Designing a minibinder for the bacillithiol system protein YtxJ

The target is YtxJ from unclassified Planctomycetota, possibly a single domain of it: MTTSREIQLPSDPAAAAAALREASMETDVVVFKKSPICPVSTRAEFEFKTWLKSVPDSETTRFAMIDVIAEKPLARGLTAELGIDHQSPQALWFSGGEMSWHDSHGALTRDRFAAGAGA

The starting binder is: NKKKGGKKLNKKEKRRVLKRLAKVMSRNFREIEKLKEKVEREGDEKLRRKLKKKARKAIKELRKIRDEYDDDDVDQHVESFEGYAKQVIAQ

Here is the predicted structure of the unmutated complex.
Amino acid sequence: MTTSREIQLPSDPAAAAAALREASMETDVVVFKKSPICPVSTRAEFEFKTWLKSVPDSETTRFAMIDVIAEKPLARGLTAELGIDHQSPQALWFSGGEMSWHDSHGALTRDRFAAGAGA
Amino acid sequence: NKKKGGKKLNKKEKRRVLKRLAKVMSRNFREIEKLKEKVEREGDEKLRRKLKKKARKAIKELRKIRDEYDDDDVDQHVESFEGYAKQVIAQ
């Protein structure tokens, strides 16, 4: 995994949703929300980072990380802007200007991330 | 689902409660994962029933902590663990 693929989100939820939609016009963007104290999050984060390390050089997908405790207004506000329930851990996949999928908990596996937008 | 009437937490109390919650989640997660690995390896239906019973007991333990407090972070973490545990029970 390289930090050059990591993007920073505005702290304002509406601005963050807009930034994700706009950024996804160039490359897919995946948002990974996690809790630092939850082992379900820790396992999901391991799966996510394992996938990130395994992608070929041609992979241009970018990502953002949200700590659901330290960044609570963003974590909950972003999903409210998108019309979905807040979950943790939770992944949101953006492609072509819109969110193509979201998932949570045990579904957050390296195979799920490798499938991308579901192309 | 937030329990109205539970104790609201100040900053110091919240840190303490989240620490306790983390310990309870970690212990239950470790025990459930160990049993999941045994079930996958051996395929034993008695072990599968033991796994489901452990997952249900973990949910009950965490709900007790949730019900003691009126705090969104406590609620969220219990809900997250319940989601995981319910997937285990559904297998």

All structures and binding outcomes here come from computation rather than measurement.

Problem: The first candidate swaps S to T at position 26, where the binder's serine only grazes target P39. Is that a help, a hindrance or neither?

Solution: Neither, by prediction, so the starting binder stays the working design. Threonine also just grazes P39, suggesting that its extra methyl adds little.

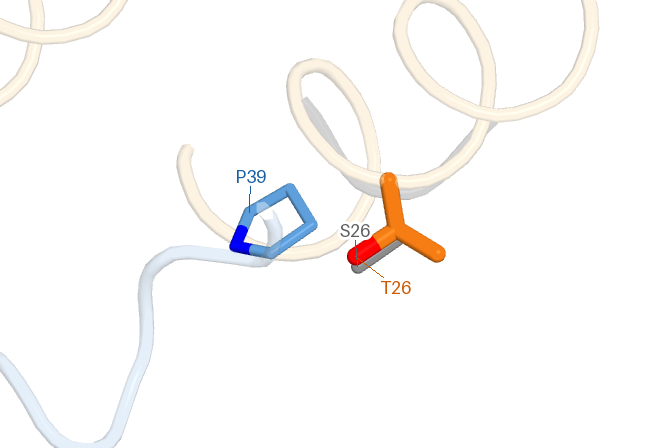
S to T at position 26 beside target P39, with the old side chain gray, the new one orange and the target blue. Only one of the repeated predictions is pictured each time, with dashes for its possible hydrogen bonds; a bond that most other predictions lack is treated as absent in the text.

Problem: The swaps are M to L at position 25, D to Q at 72 and F to I at 81. M25 rests on target I37, C38 and P39, D72 makes a backbone hydrogen bond to target R76, and F81 skims target P39 and V40. How does recognition change?

Solution: Predicted recognition is about the same, and the swaps are dropped. L25 keeps only I37, Q72 leans on target K72, and I81 skims V40. New packing elsewhere, on target V68 and I69, may offset the losses.

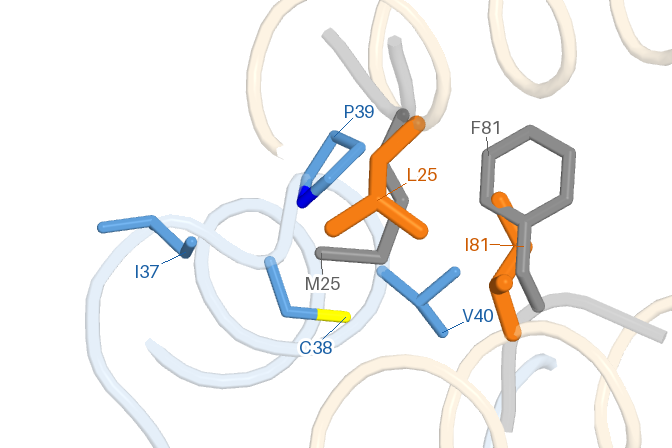
M to L at 25 and F to I at 81, with target I37 through V40.

Problem: This candidate swaps D to S at position 72, Q to H at 76 and Q to M at 87. The old residues hydrogen-bond to target R76, H86 and the G106 backbone, respectively. Does it bind worse than the working design?

Solution: Yes, it is predicted to. S72 hardly reaches the target, H76 meets target K72 and bonds to R76, and M87 lies against target H105. Losing the original hydrogen bonds may be the cost.

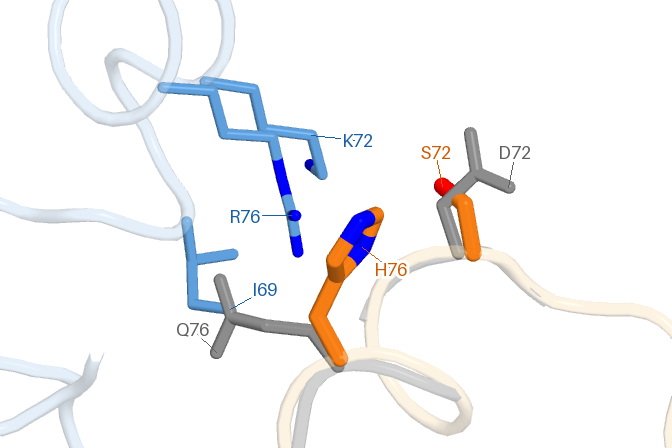
Q to H at 76 and D to S at 72 near target I69, K72 and R76, with the old binder laid onto the new pose.

Problem: Next come E to D at position 33, K to Q at 36 and S to N at 80. E33 forms a salt bridge with target R43, K36 puts a like charge near that arginine, and S80 hydrogen-bonds to the target's S88 backbone. Is this a downgrade?

Solution: Yes, a large predicted one. D33 keeps the bridge, Q36 leaves the interface, and N80 keeps the bond while packing against target S88 and H105. These contacts do not explain the drop.

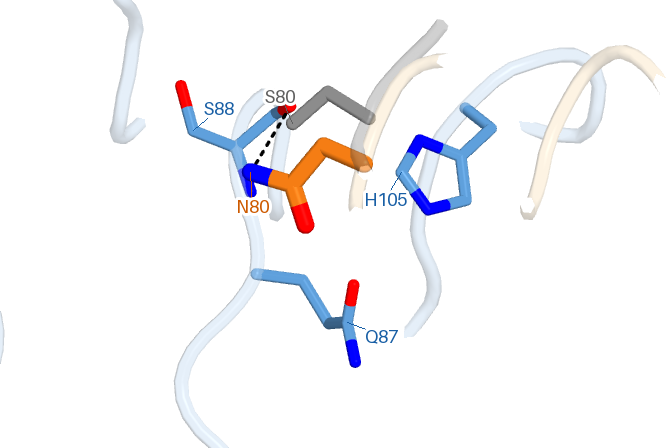
S to N at 80, with target Q87, S88 and H105.

Problem: Consider F to K at position 29, D to Y at 73 and Y to E at 84. F29 covers target P39, V40 and R43, D73 pairs with target K72 and R76, and Y84 rests on V40. Should we worry about binding?

Solution: Yes, it is predicted to worsen greatly, and no reliable bound arrangement emerges. Replacing aromatic rings with charges around the nonpolar V40 is a plausible cause, though the salt bridges go too.

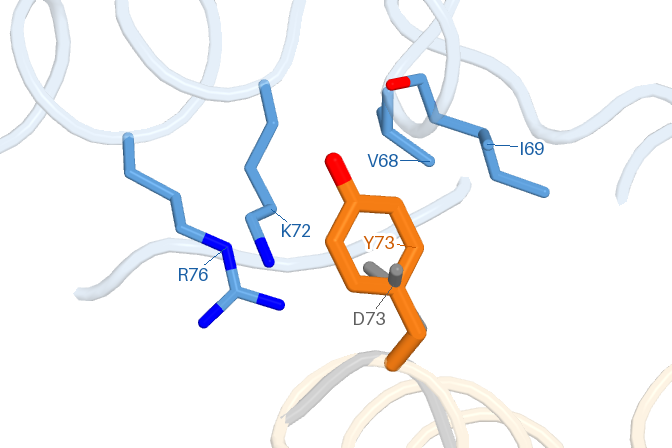
D to Y at 73, laid onto the earlier design's pose, with target V68, I69, K72 and R76.

Problem: Binder A22 touches target I37, and F29 lies across target P39, V40 and R43. What is the verdict on A to F at position 22 with F to E at 29?

Solution: A major predicted hindrance, leaving the binder's placement uncertain. Bulk at 22, charge against a nonpolar patch at 29, or both could be responsible.

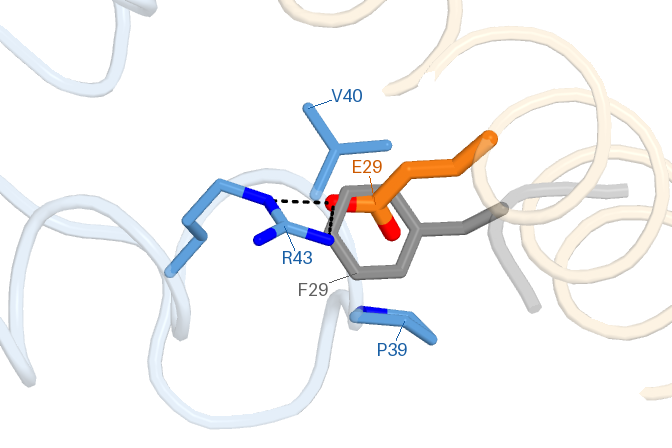
F to E at 29, with target P39, V40 and R43.

Problem: Binder S80 hydrogen-bonds to the backbone of target S88. How does S to D at position 80 alter recognition?

Solution: Predicted recognition improves, and D80 joins the working design. It keeps the bond and settles against target Q87, S88 and H105. Asparagine makes similar contacts, so the negative charge may matter, although the swaps accompanying N80 cloud that comparison.

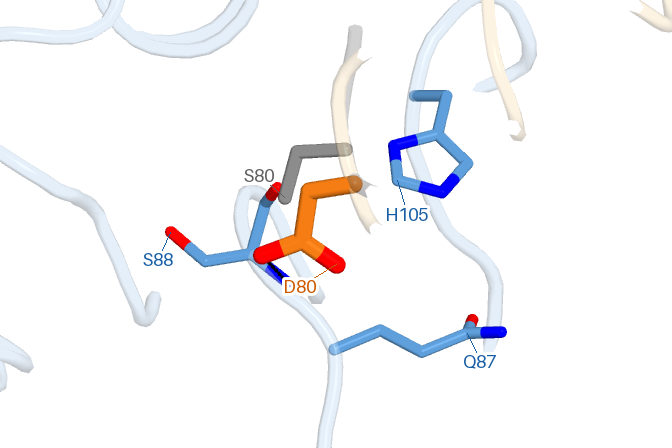
S to D at 80, with target Q87, S88 and H105.

Problem: Binder S26 is at the edge of contact with target P39. Does S to P at position 26 bind worse than the working design?

Solution: Yes, by prediction, so serine stays. P26 still only brushes P39, while binder L18 loses target I37 and H77 loses its bond to target S35. Proline lacks the backbone NH that a helix uses, so it may distort the first helix.

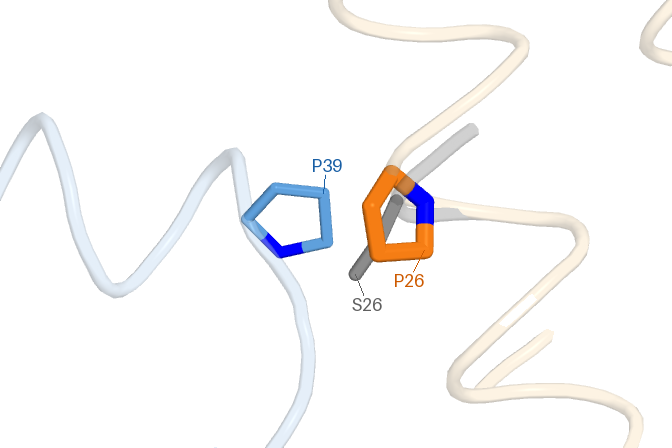
S to P at 26, with target P39.

Problem: The candidate swaps D to N at position 73 and H to W at 77. D73 forms salt bridges with target K72 and R76, while H77 bonds to target S35 and nestles against I37 and I69. Should this count as a downgrade?

Solution: Yes, a computed downgrade. N73 touches I69 and hydrogen-bonds to K72, and W77 keeps its predecessor's partners while adding a bond to the target's P36 backbone. The lost charge pairing or the larger ring may outweigh those gains.

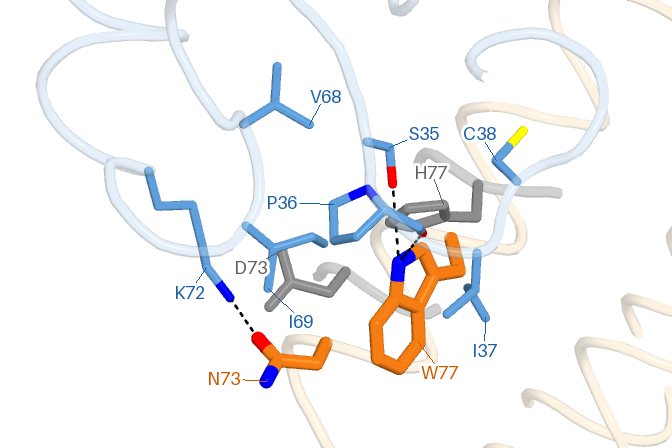
H to W at 77 and D to N at 73, with target S35, P36, I37, I69 and K72.

Problem: Now take K to E at position 14, M to K at 25 and H to Y at 77. K14 sits near the like-charged target K72, M25 covers target I37 through P39, and H77 contacts target S35, I37 and I69. Is there cause for concern?

Solution: Yes, predicted binding is much worse, with no dependable docking. Any relief of repulsion at 14 may be overwhelmed by a charge at the nonpolar site around 25 or a bigger ring at 77.

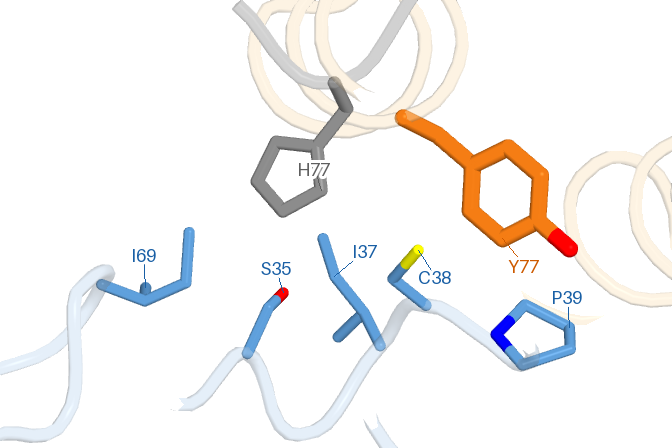
H to Y at 77, with target S35, I37, C38, P39 and I69.

Problem: Binder L18 leans on target I37. Does L to R at position 18 help, hinder or do neither?

Solution: Neither, in the prediction, and leucine stays. Arginine still lies against I37, probably using the hydrocarbon part of its side chain. Binder D72 gains salt bridges to target K72 and R76 without clear benefit.

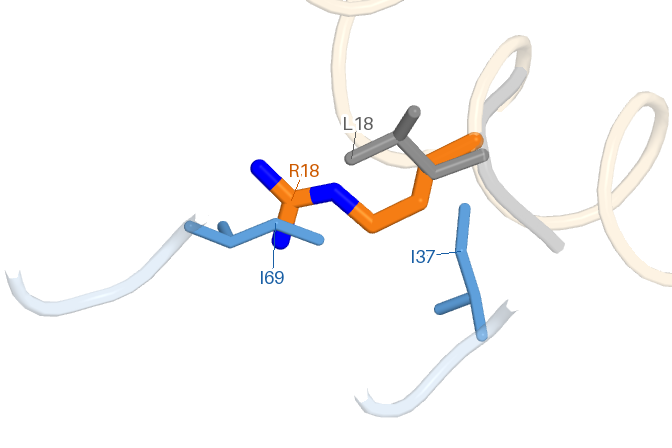
L to R at 18, with target I37 and I69.

Problem: The swaps are L to Y at position 18, K to A at 36 and F to L at 81. L18 contacts target I37, K36 is near target R43, and F81 brushes target P39 and V40. What happens to recognition?

Solution: Predicted recognition worsens sharply. Without a trustworthy bound structure, the contacts cannot say which swap is responsible.

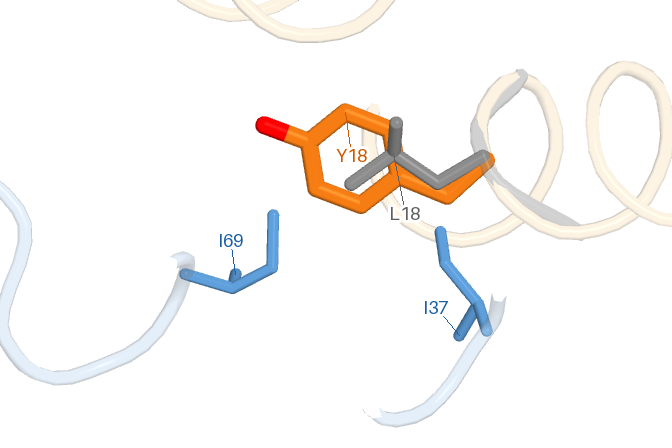
L to Y at 18, with target I37 and I69.

Problem: This candidate swaps A to Q at position 22 and H to E at 77. A22 now scarcely reaches target I37, while H77 bonds to target S35 and rests on I37 and I69. Is it a worse binder than the working design?

Solution: No, it is predicted to be better, and both swaps are kept. Q22 packs against I37, and E77 holds on to S35, I37 and I69. Binder Q76 gains a bond to the target's V68 backbone, though D80 loses its bond to target S88. A closer fit around I37 and V68 may explain the gain.

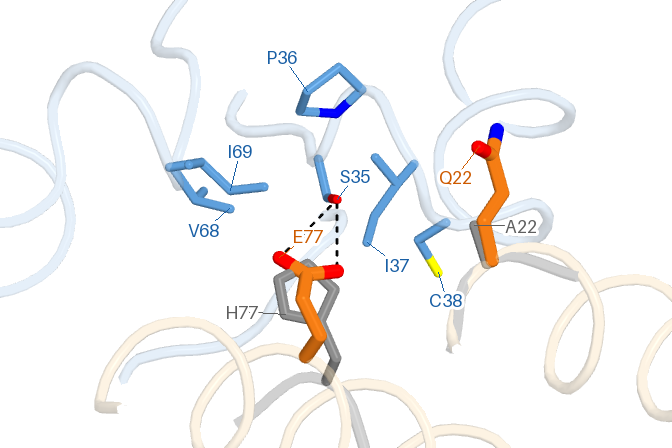
H to E at 77 and A to Q at 22, with target S35 through C38, V68 and I69.

Problem: Next are E to Q at position 33, R to E at 41 and Q to S at 76. E33 pairs with target R43, R41 has no lasting contact, and Q76 engages target V68, K72 and R76. Is this a step down?

Solution: Yes, a predicted step down. Q33 only grazes R43, E41 remains out of contact, and S76 keeps just the hydrogen bond to R76. The missing salt bridge and reduced packing are both plausible costs.

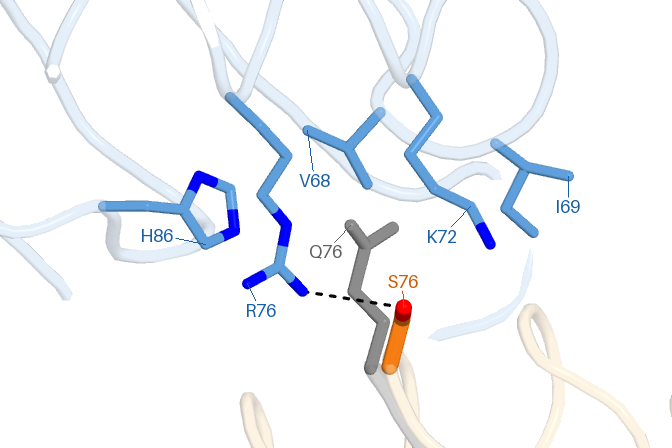
Q to S at 76, with target V68, I69, K72, R76 and H86.

Problem: Binder D73 pairs with target K72, and E77 contacts target S35, I37 and I69. Should D to G at position 73 with E to D at 77 worry us?

Solution: Yes, binding is expected to weaken. G73 loses the salt bridge, and the shorter D77 keeps S35 and I37 but not I69. Glycine may also loosen the third helix.

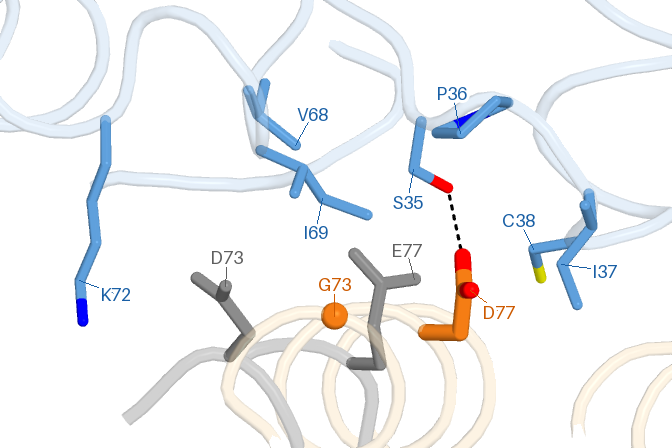
E to D at 77 and D to G at 73, with target S35, I37, I69 and K72.

Problem: Binder D73 forms a salt bridge with target K72. What is the verdict on D to E at position 73?

Solution: A predicted hindrance. E73 lies against target I69 instead of pairing with K72. The charge is the same, so the extra length probably misplaces it.

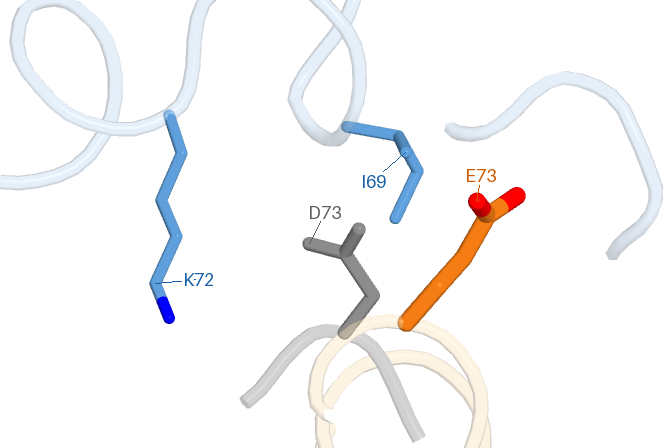
D to E at 73, with target I69 and K72.

Problem: The candidate swaps K to N at position 2, S to T at 26 and A to L at 85. K2, in a loop, and A85, in the third helix, make no lasting target contact, while S26 grazes target P39. How does recognition respond?

Solution: Predicted recognition improves, and all three swaps enter the working design. None adds a contact of its own, but binder F81 now packs against P39, while binder Q87 loses a bond to target S104. The benefit may be indirect, and it cannot be assigned to one swap.

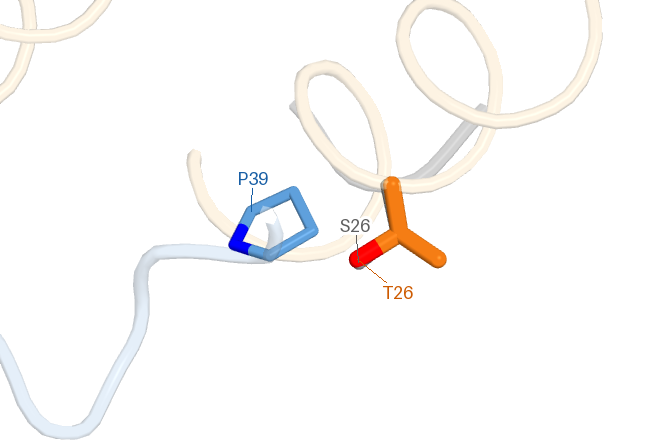
S to T at 26, with target P39.

Problem: Binder E77 hydrogen-bonds to target S35 and rests on I37 and I69. Does E to H at position 77 bind worse than the working design?

Solution: Yes, by prediction. Histidine keeps the packing but here misses the S35 bond it makes in the starting binder. Glutamate seems better placed to supply it in this setting.

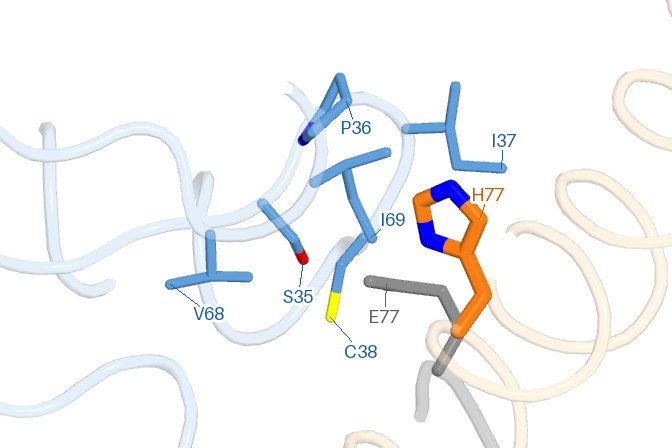
E to H at 77, with target S35 through C38, V68 and I69.

Problem: Binder Q22 sits against target I37. Is Q to F at position 22 a downgrade?

Solution: Yes, a large predicted one. F22 spreads over target I37, C38 and P39, but binder M25 loses I37 and C38. The ring appears to crowd out its neighbour.

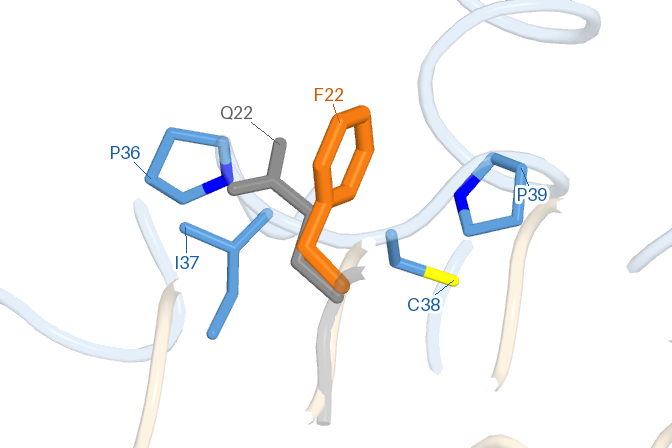
Q to F at 22, with target P36 through P39.

The best design carries N2, Q22, T26, E77, D80 and L85, has a confidently modelled interface, and is predicted to bind far better than the start: NNKKGGKKLNKKEKRRVLKRLQKVMTRNFREIEKLKEKVEREGDEKLRRKLKKKARKAIKELRKIRDEYDDDDVDQEVEDFEGYLKQVIAQ

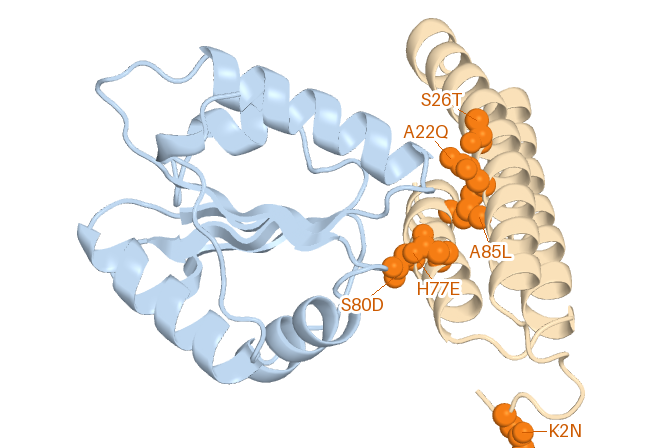
The final complex, with the target pale blue, the binder pale orange and side chains that differ from the start as orange spheres.

The predictions favor nonpolar cover for target I37 through V40, supplied by binder L18, M25, F29, F81 and Y84, with Q22 alongside. Around that patch they favor acids of suitable reach: E33 for target R43, D73 for target K72, E79 for target R76, E77 for target S35, and D80 for target H86, S88 and H105. Binder glutamines add hydrogen bonds, from position 76 to target V68 and R76 and from 87 to target H105.

Single swaps argue against phenylalanine at 22, proline at 26, glutamate at 73 and a return to histidine at 77. Combined swaps suggest, less firmly, avoiding charges at 25 and 29, large rings at 77, a short side chain at 76 and loss of the acids at 33 and 73.